User: What surface does this 84-residue minibinder cover on its target, a PE domain-containing protein from Mycobacteriaceae?

Target: MTDNNRLSIRPDEVTEVTRQLDELANRMQRVVQTETSNLAAIASGRDEVSQRVAHTLNEVLGSFTKASDQGSNEMHEVSATLRSHAGRIAEADLAD

Starting binder: NSIRRLLLRFLMQQAKKAGKKLKKVAKEDGWTPEEMEALKKLLEEKMKKAKESSSEGGIMYHILKTIYYFFLYDDDDDVFFFLL

Folding the sequences together gives this model.
Amino acid sequence: MTDNNRLSIRPDEVTEVTRQLDELANRMQRVVQTETSNLAAIASGRDEVSQRVAHTLNEVLGSFTKASDQGSNEMHEVSATLRSHAGRIAEADLAD
Amino acid sequence: NSIRRLLLRFLMQQAKKAGKKLKKVAKEDGWTPEEMEALKKLLEEKMKKAKESSSEGGIMYHILKTIYYFFLYDDDDDVFFFLL
């Protein structure tokens, strides 16, 4: 009979989760910044209506990109926190 | 996986805010129907390009689609569920 109803925490799963989180955050940030910048460069017509519309869209996409950058940084911080907590749990189990 | 779902939820919340901001700016600046249609068309073209060049399972497409929806419609939660 195995151990009692212990919560199964697997260090390999934490490592893989944090790796995927960091990789996904980095790729998302790069895709968002690249696609937003490229699309914004095409938006202008020459008339005042086209320029006003493009300017407004670029402002909003810029704010979205900024929020995405902040979110990606927070994801990296969550990843680092998860690694630190997993390390403390493993160290506590070994050391007394 | 659940990490992808969490990230997508965050991005969709930001896209919702962006779409509402677009609509608010258009209302405050008194945009004409022609200006509204121009932005609608611009978003549709960017959505098409994002769908064609998708490298992350269409994340940018879904972001733009959410912006498009909240720009065109008054904050109707029933329609928002239908889009997700």

Expert: It covers a largely hydrophobic, helical surface, including target Leu24, Met28, Val53, Leu57, Val60 and Phe64, with charged Arg27 and Arg52 nearby. All structures and binding effects here are computed, not measured.

User: What happens with binder asparagine 1 to alanine and alanine 15 to leucine?

Expert: This mutant is inferior to the start by the score. Asn1 originally hydrogen-bonds to target Gln20, and Ala15 grazes target Phe64. Losing that bond or crowding the ring could matter, but the mutant has no reliable pose to show which.

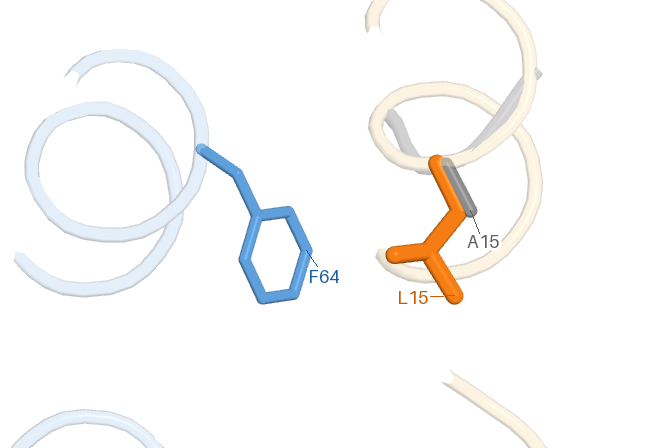
Alanine 15 to leucine beside target Phe64, with the old side chain gray, the new orange and target residues blue. Only one of the repeated predictions is pictured each time, with dashes for its possible hydrogen bonds; the discussion ignores those that don't recur across predictions.

User: And lysine 21 to glutamate with leucine 22 to phenylalanine?

Expert: By the score, the pair is inferior to the start. Both first-helix residues originally touch target Val60, and Leu22 also meets target Thr56 and Leu57. A rigid ring may fit poorly there, though the pose is uncertain and the charge reversal could also contribute.

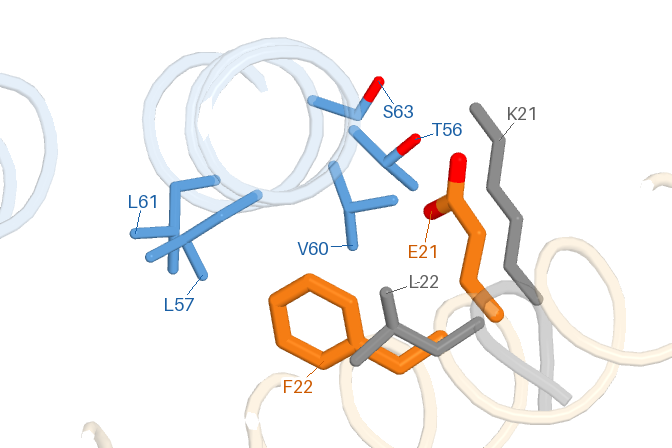
Lysine 21 to glutamate and leucine 22 to phenylalanine near target Thr56, Leu57 and Val60.

User: What about serine 55 to valine?

Expert: The score is essentially unchanged, so the start stays. Neither side chain at this loop position holds a steady target contact, and small gains elsewhere, such as binder Ile59 meeting target Met28, bring no advantage.

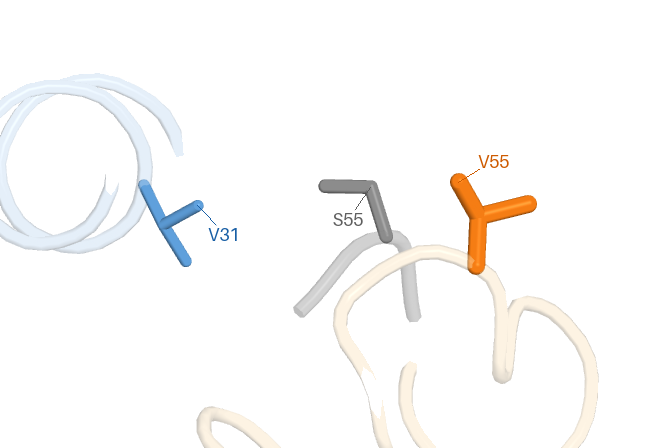
Serine 55 to valine, with target Val31.

User: Isoleucine 3 to tryptophan, plus leucine 39 to lysine?

Expert: The result is inferior to the start by the score, with no dependable pose. Ile3 normally rests on target Val17 and Leu21, and second-helix Leu39 on target Val53 and Leu57. Either extra bulk or a charge among hydrophobic groups could be responsible.

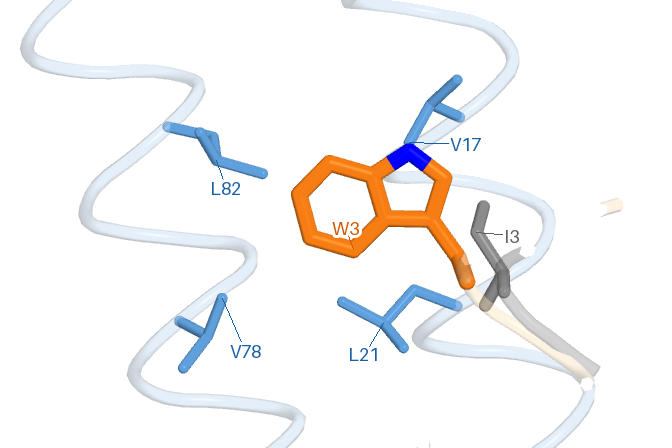
Isoleucine 3 to tryptophan, overlaid on the earlier pose near target Val17 and Leu21.

User: How does alanine 38 to valine fare with glutamate 56 to proline?

Expert: It ties with the start, which is retained. Valine touches target Val53 just as alanine does. Proline gives up the loop's salt bridge to target Arg27, suggesting that bridge is dispensable, unless valine compensates.

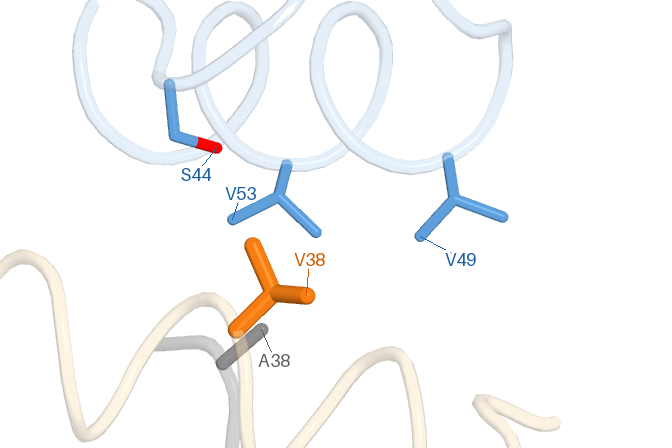
Alanine 38 to valine near target Val49 and Val53.

User: What about aspartate 29 to arginine and serine 53 to arginine?

Expert: This mutant is superior by the score and becomes the best design so far. Neither original residue has a steady target contact. Arg29, on the first helix, now hydrogen-bonds to target Thr56 and forms a salt bridge with target Glu59, while the loop's Arg53 stays unengaged. That points to Arg29, although it is not tested alone.

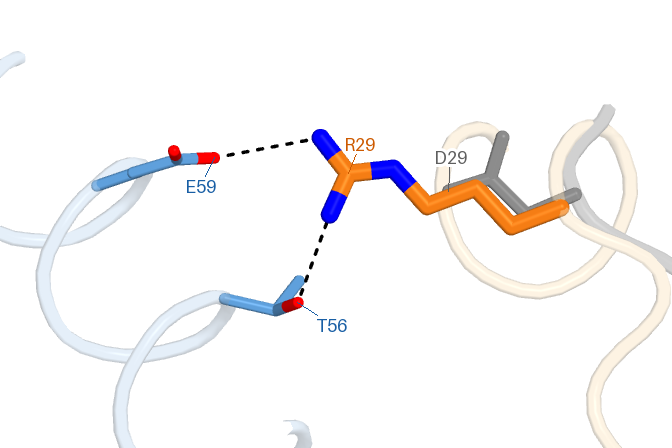
Aspartate 29 to arginine beside target Thr56 and Glu59.

User: Then arginine 29 to methionine with leucine 39 to phenylalanine?

Expert: The score marks it far inferior to the best design so far. Methionine cannot reproduce arginine's polar links to target Thr56 and Glu59, and phenylalanine may disturb leucine's fit against target Val53 and Leu57. With no trustworthy pose, both remain suspects.

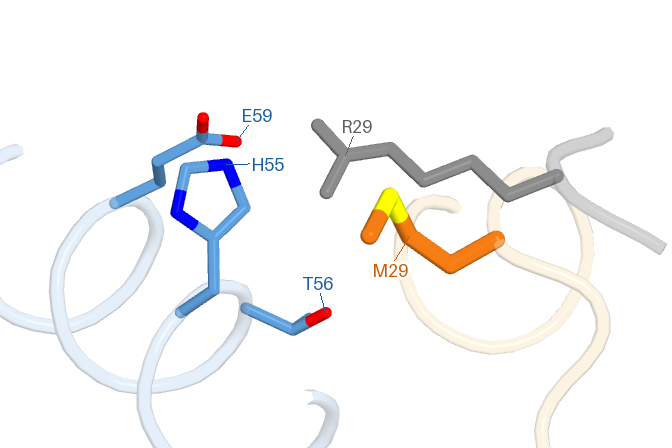
Arginine 29 to methionine near target His55, Thr56 and Glu59.

User: And isoleucine 3 to leucine with leucine 7 to threonine?

Expert: Superior by the score, so both replacements join the two arginines. Position 3 goes from touching target Leu21 and Leu24 to Leu24 alone. Position 7 keeps target Met28 but trades Leu24 for Met75. The smaller threonine may let the first helix settle differently, but the contacts don't clearly explain the gain.

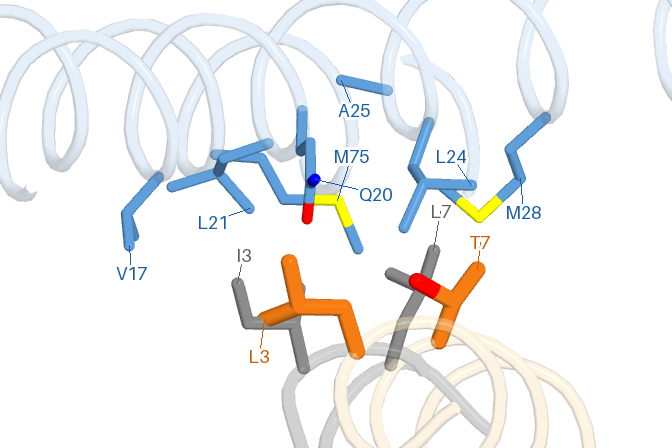
Isoleucine 3 to leucine and leucine 7 to threonine near target Leu21, Leu24, Met28 and Met75.

User: What does alanine 15 to arginine do?

Expert: It is far inferior by the score to the best design so far, and its placement is uncertain. Alanine only brushes target Phe64, perhaps in a gap too tight for a long, charged side chain.

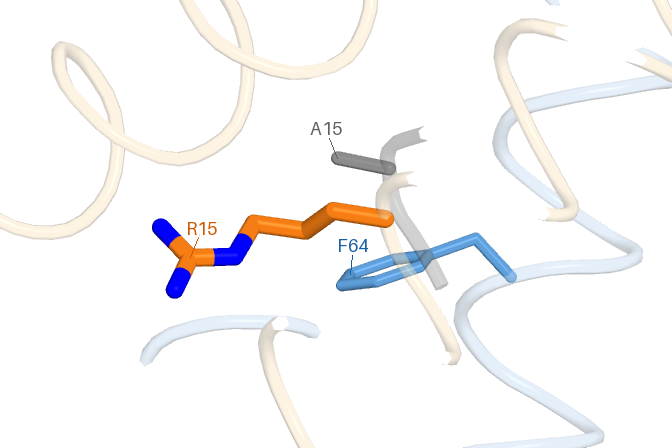
Alanine 15 to arginine beside target Phe64.

User: And alanine 15 to leucine by itself?

Expert: Again the mutant is far inferior by the score, without a credible pose. Leucine should suit target Phe64 chemically, so size is a likelier shared problem than charge. A light contact need not mean spare room.

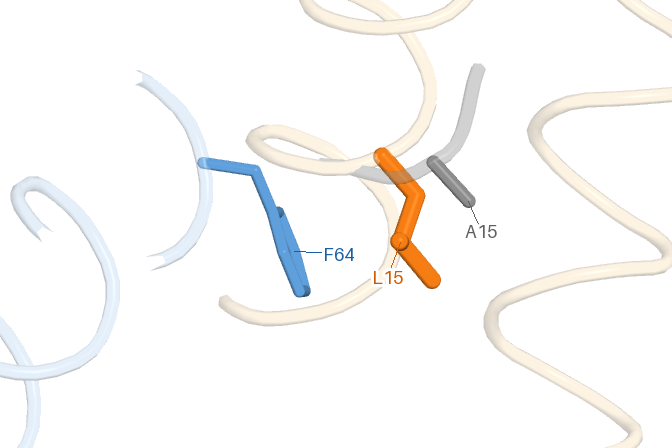
Alanine 15 to leucine beside target Phe64.

User: What about alanine 18 to leucine with lysine 46 to arginine?

Expert: This pair, too, proves far inferior by the score. Ala18 skims target Val60, while Lys46 lies against target Leu39 and Ala41 and hydrogen-bonds to the target's Ala40 backbone. Either larger side chain might not fit, but no firm pose emerges.

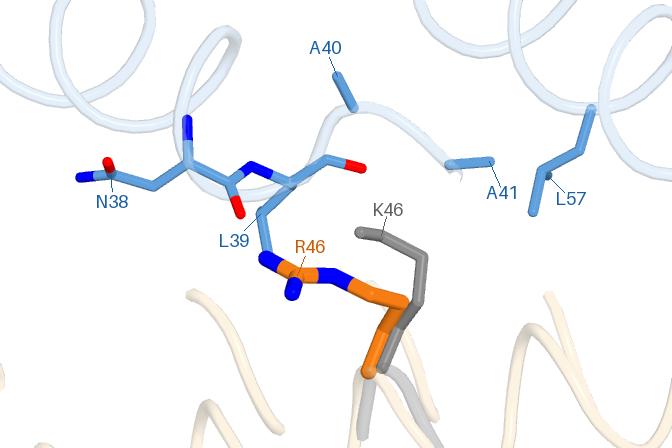
Lysine 46 to arginine, overlaid on the earlier pose near target Leu39, Ala40 and Ala41.

User: Glutamate 35 to tryptophan?

Expert: By the score it is far inferior, so the best design so far stands. Glu35, on the second helix, touches target Val49 and pairs with target Arg52. Tryptophan removes the charge and adds bulk, either of which could explain why its pose is unresolved.

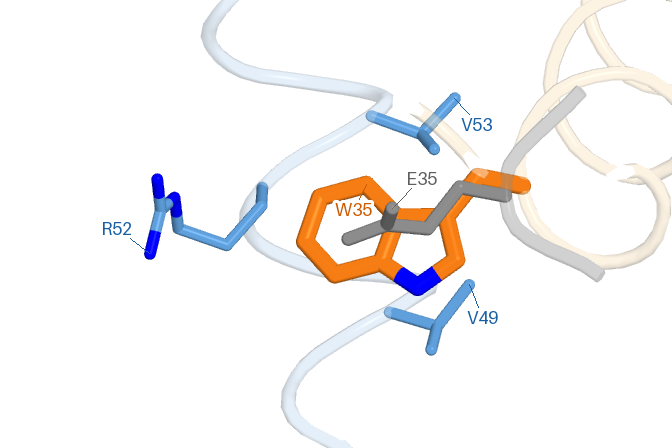
Glutamate 35 to tryptophan near target Val49, Arg52 and Val53.

User: How about leucine 3 to phenylalanine with alanine 18 to tyrosine?

Expert: That combination comes out far inferior by the score and cannot be placed reliably. Leu3 sits on target Leu24, and Ala18 just reaches target Val60. Both mutants enlarging position 18 suffer, consistent with crowding, although each carries another replacement.

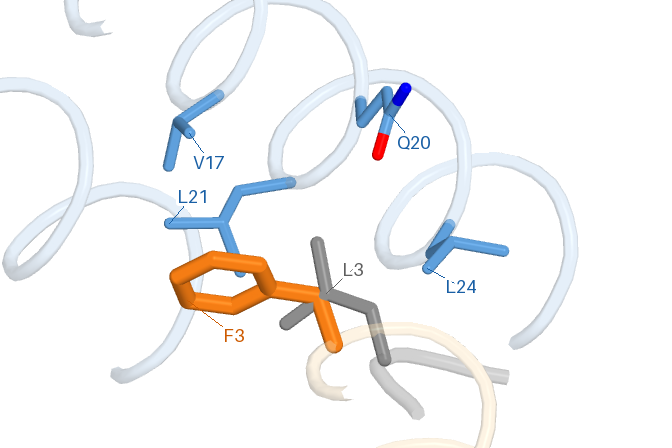
Leucine 3 to phenylalanine near target Leu21 and Leu24.

User: And leucine 11 to isoleucine with alanine 15 to methionine?

Expert: The mutant is far inferior by the score, with no convincing pose. Isoleucine's branching might alter Leu11's fit on target Met28, but methionine beside target Phe64 matches the pattern of larger residues faring poorly at position 15.

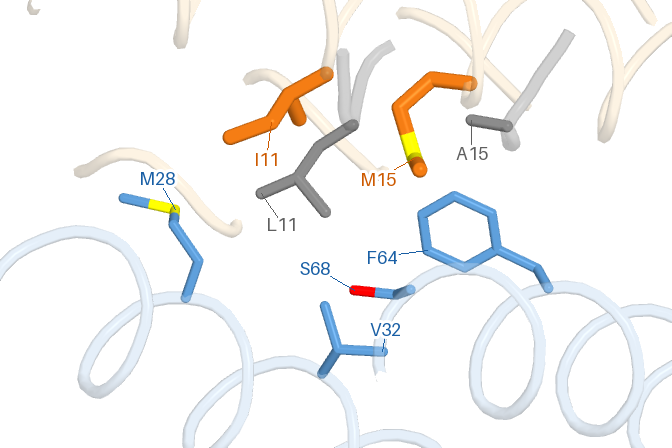
Leucine 11 to isoleucine and alanine 15 to methionine near target Met28 and Phe64.

User: What comes of glutamine 14 to histidine?

Expert: Histidine is superior by the score and enters the best design so far. It keeps glutamine's contacts with target Phe64 and Ala67 and adds target Ser68, plausibly because a flat, polar ring suits this mixed patch. Along the same helix, binder Leu3 and Thr7 now reach target Arg27, while binder Arg4 no longer sits near that like charge.

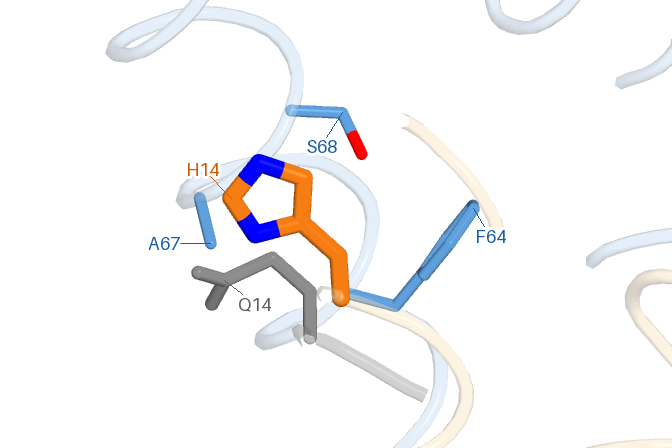
Glutamine 14 to histidine near target Phe64, Ala67 and Ser68.

User: Tryptophan 31 to tyrosine?

Expert: The score is about level, so tryptophan stays. Both rings at this loop position cover target Val53 and Thr56. Tyrosine adds hydrogen bonds to target Thr56 and the target's Arg52 backbone, but binder Leu39 loses target Leu57, which may offset them.

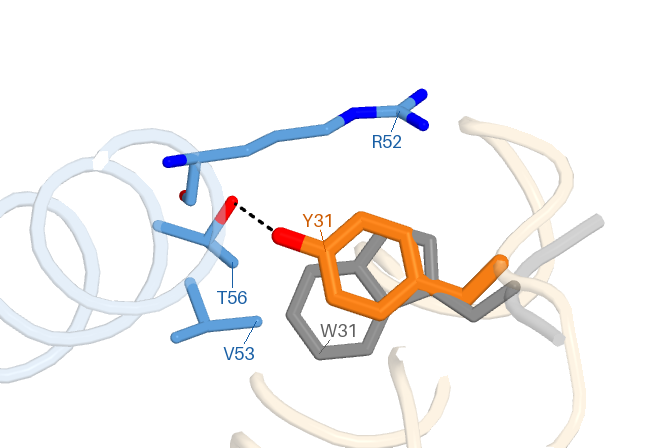
Tryptophan 31 to tyrosine near target Arg52, Val53 and Thr56.

User: And binder leucine 64 to phenylalanine?

Expert: This replacement is superior by the score and is carried forward. On the third helix, leucine hardly reaches target Asn38, whereas phenylalanine nestles against target Leu61, probably extending the hydrophobic interface. Binder Lys21 also regains target Val60.

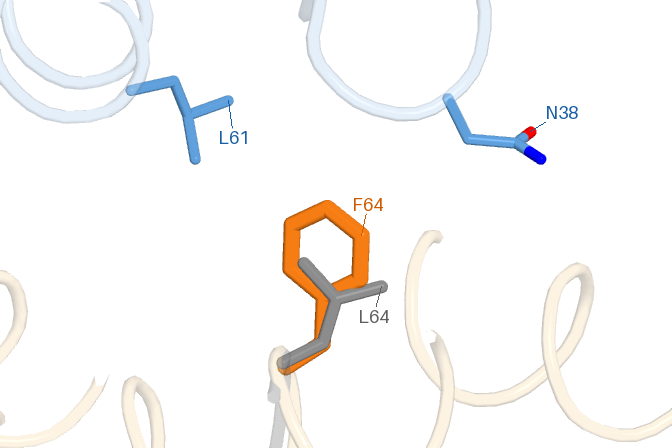
Binder leucine 64 to phenylalanine near target Asn38 and Leu61.

User: What about leucine 3 to glutamate with tryptophan 31 to tyrosine?

Expert: It scores on a par with the best design so far and is not kept. Leu3 lies against target Glu23, Leu24 and Arg27. Glutamate instead forms a salt bridge with Arg27 but approaches the like charge of Glu23, effects that may cancel. Tyrosine repeats its hydrogen bonds, and binder Leu39 again loses target Leu57.

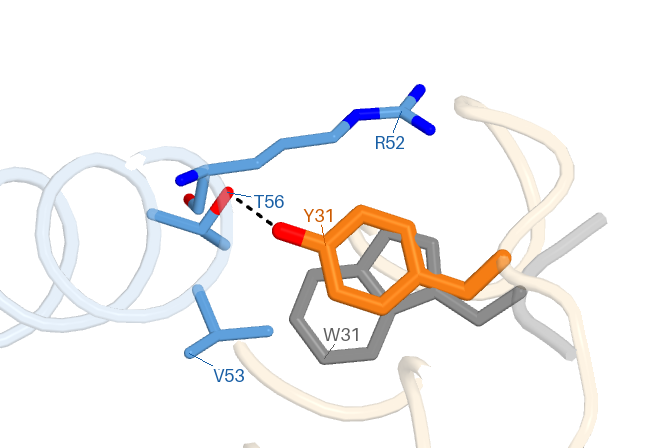
Tryptophan 31 to tyrosine beside target Arg52, Val53 and Thr56.

User: Which design is best overall, and what does this target want?

Expert: The best carries Leu3, Thr7, His14, Arg29, Arg53 and Phe64. It is far superior to the start by the score, with a confidently predicted interface.

Final binder: NSLRRLTLRFLMQHAKKAGKKLKKVAKERGWTPEEMEALKKLLEEKMKKAKERSSEGGIMYHIFKTIYYFFLYDDDDDVFFFLL

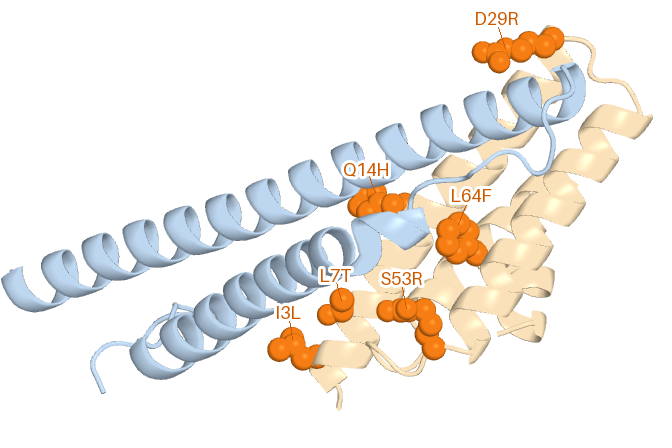
The final complex, with the target pale blue, the binder pale orange and side chains differing from the start as orange spheres.

The predictions favor a hydrophobic center: binder Phe10 and Leu11 over target Met28, binder Leu22, Leu39, Leu42 and Leu43 around target Leu57, and binder Phe64 against target Leu61. They also favor histidine at binder position 14, and accept either tryptophan or tyrosine at 31.

Around that center, the favored design has complementary polar groups: binder Arg29 for target Thr56 and Glu59, binder Glu35 for target Arg52, and binder Lys46 for the target backbone at Asn38 and Ala40.

The predictions argue most clearly against enlarging binder Ala15 or putting tryptophan at 35. Bulk at 18, aromatic rings at 3 and replacing binder Leu22 or Leu39 also look unfavorable, though that evidence comes only from paired replacements.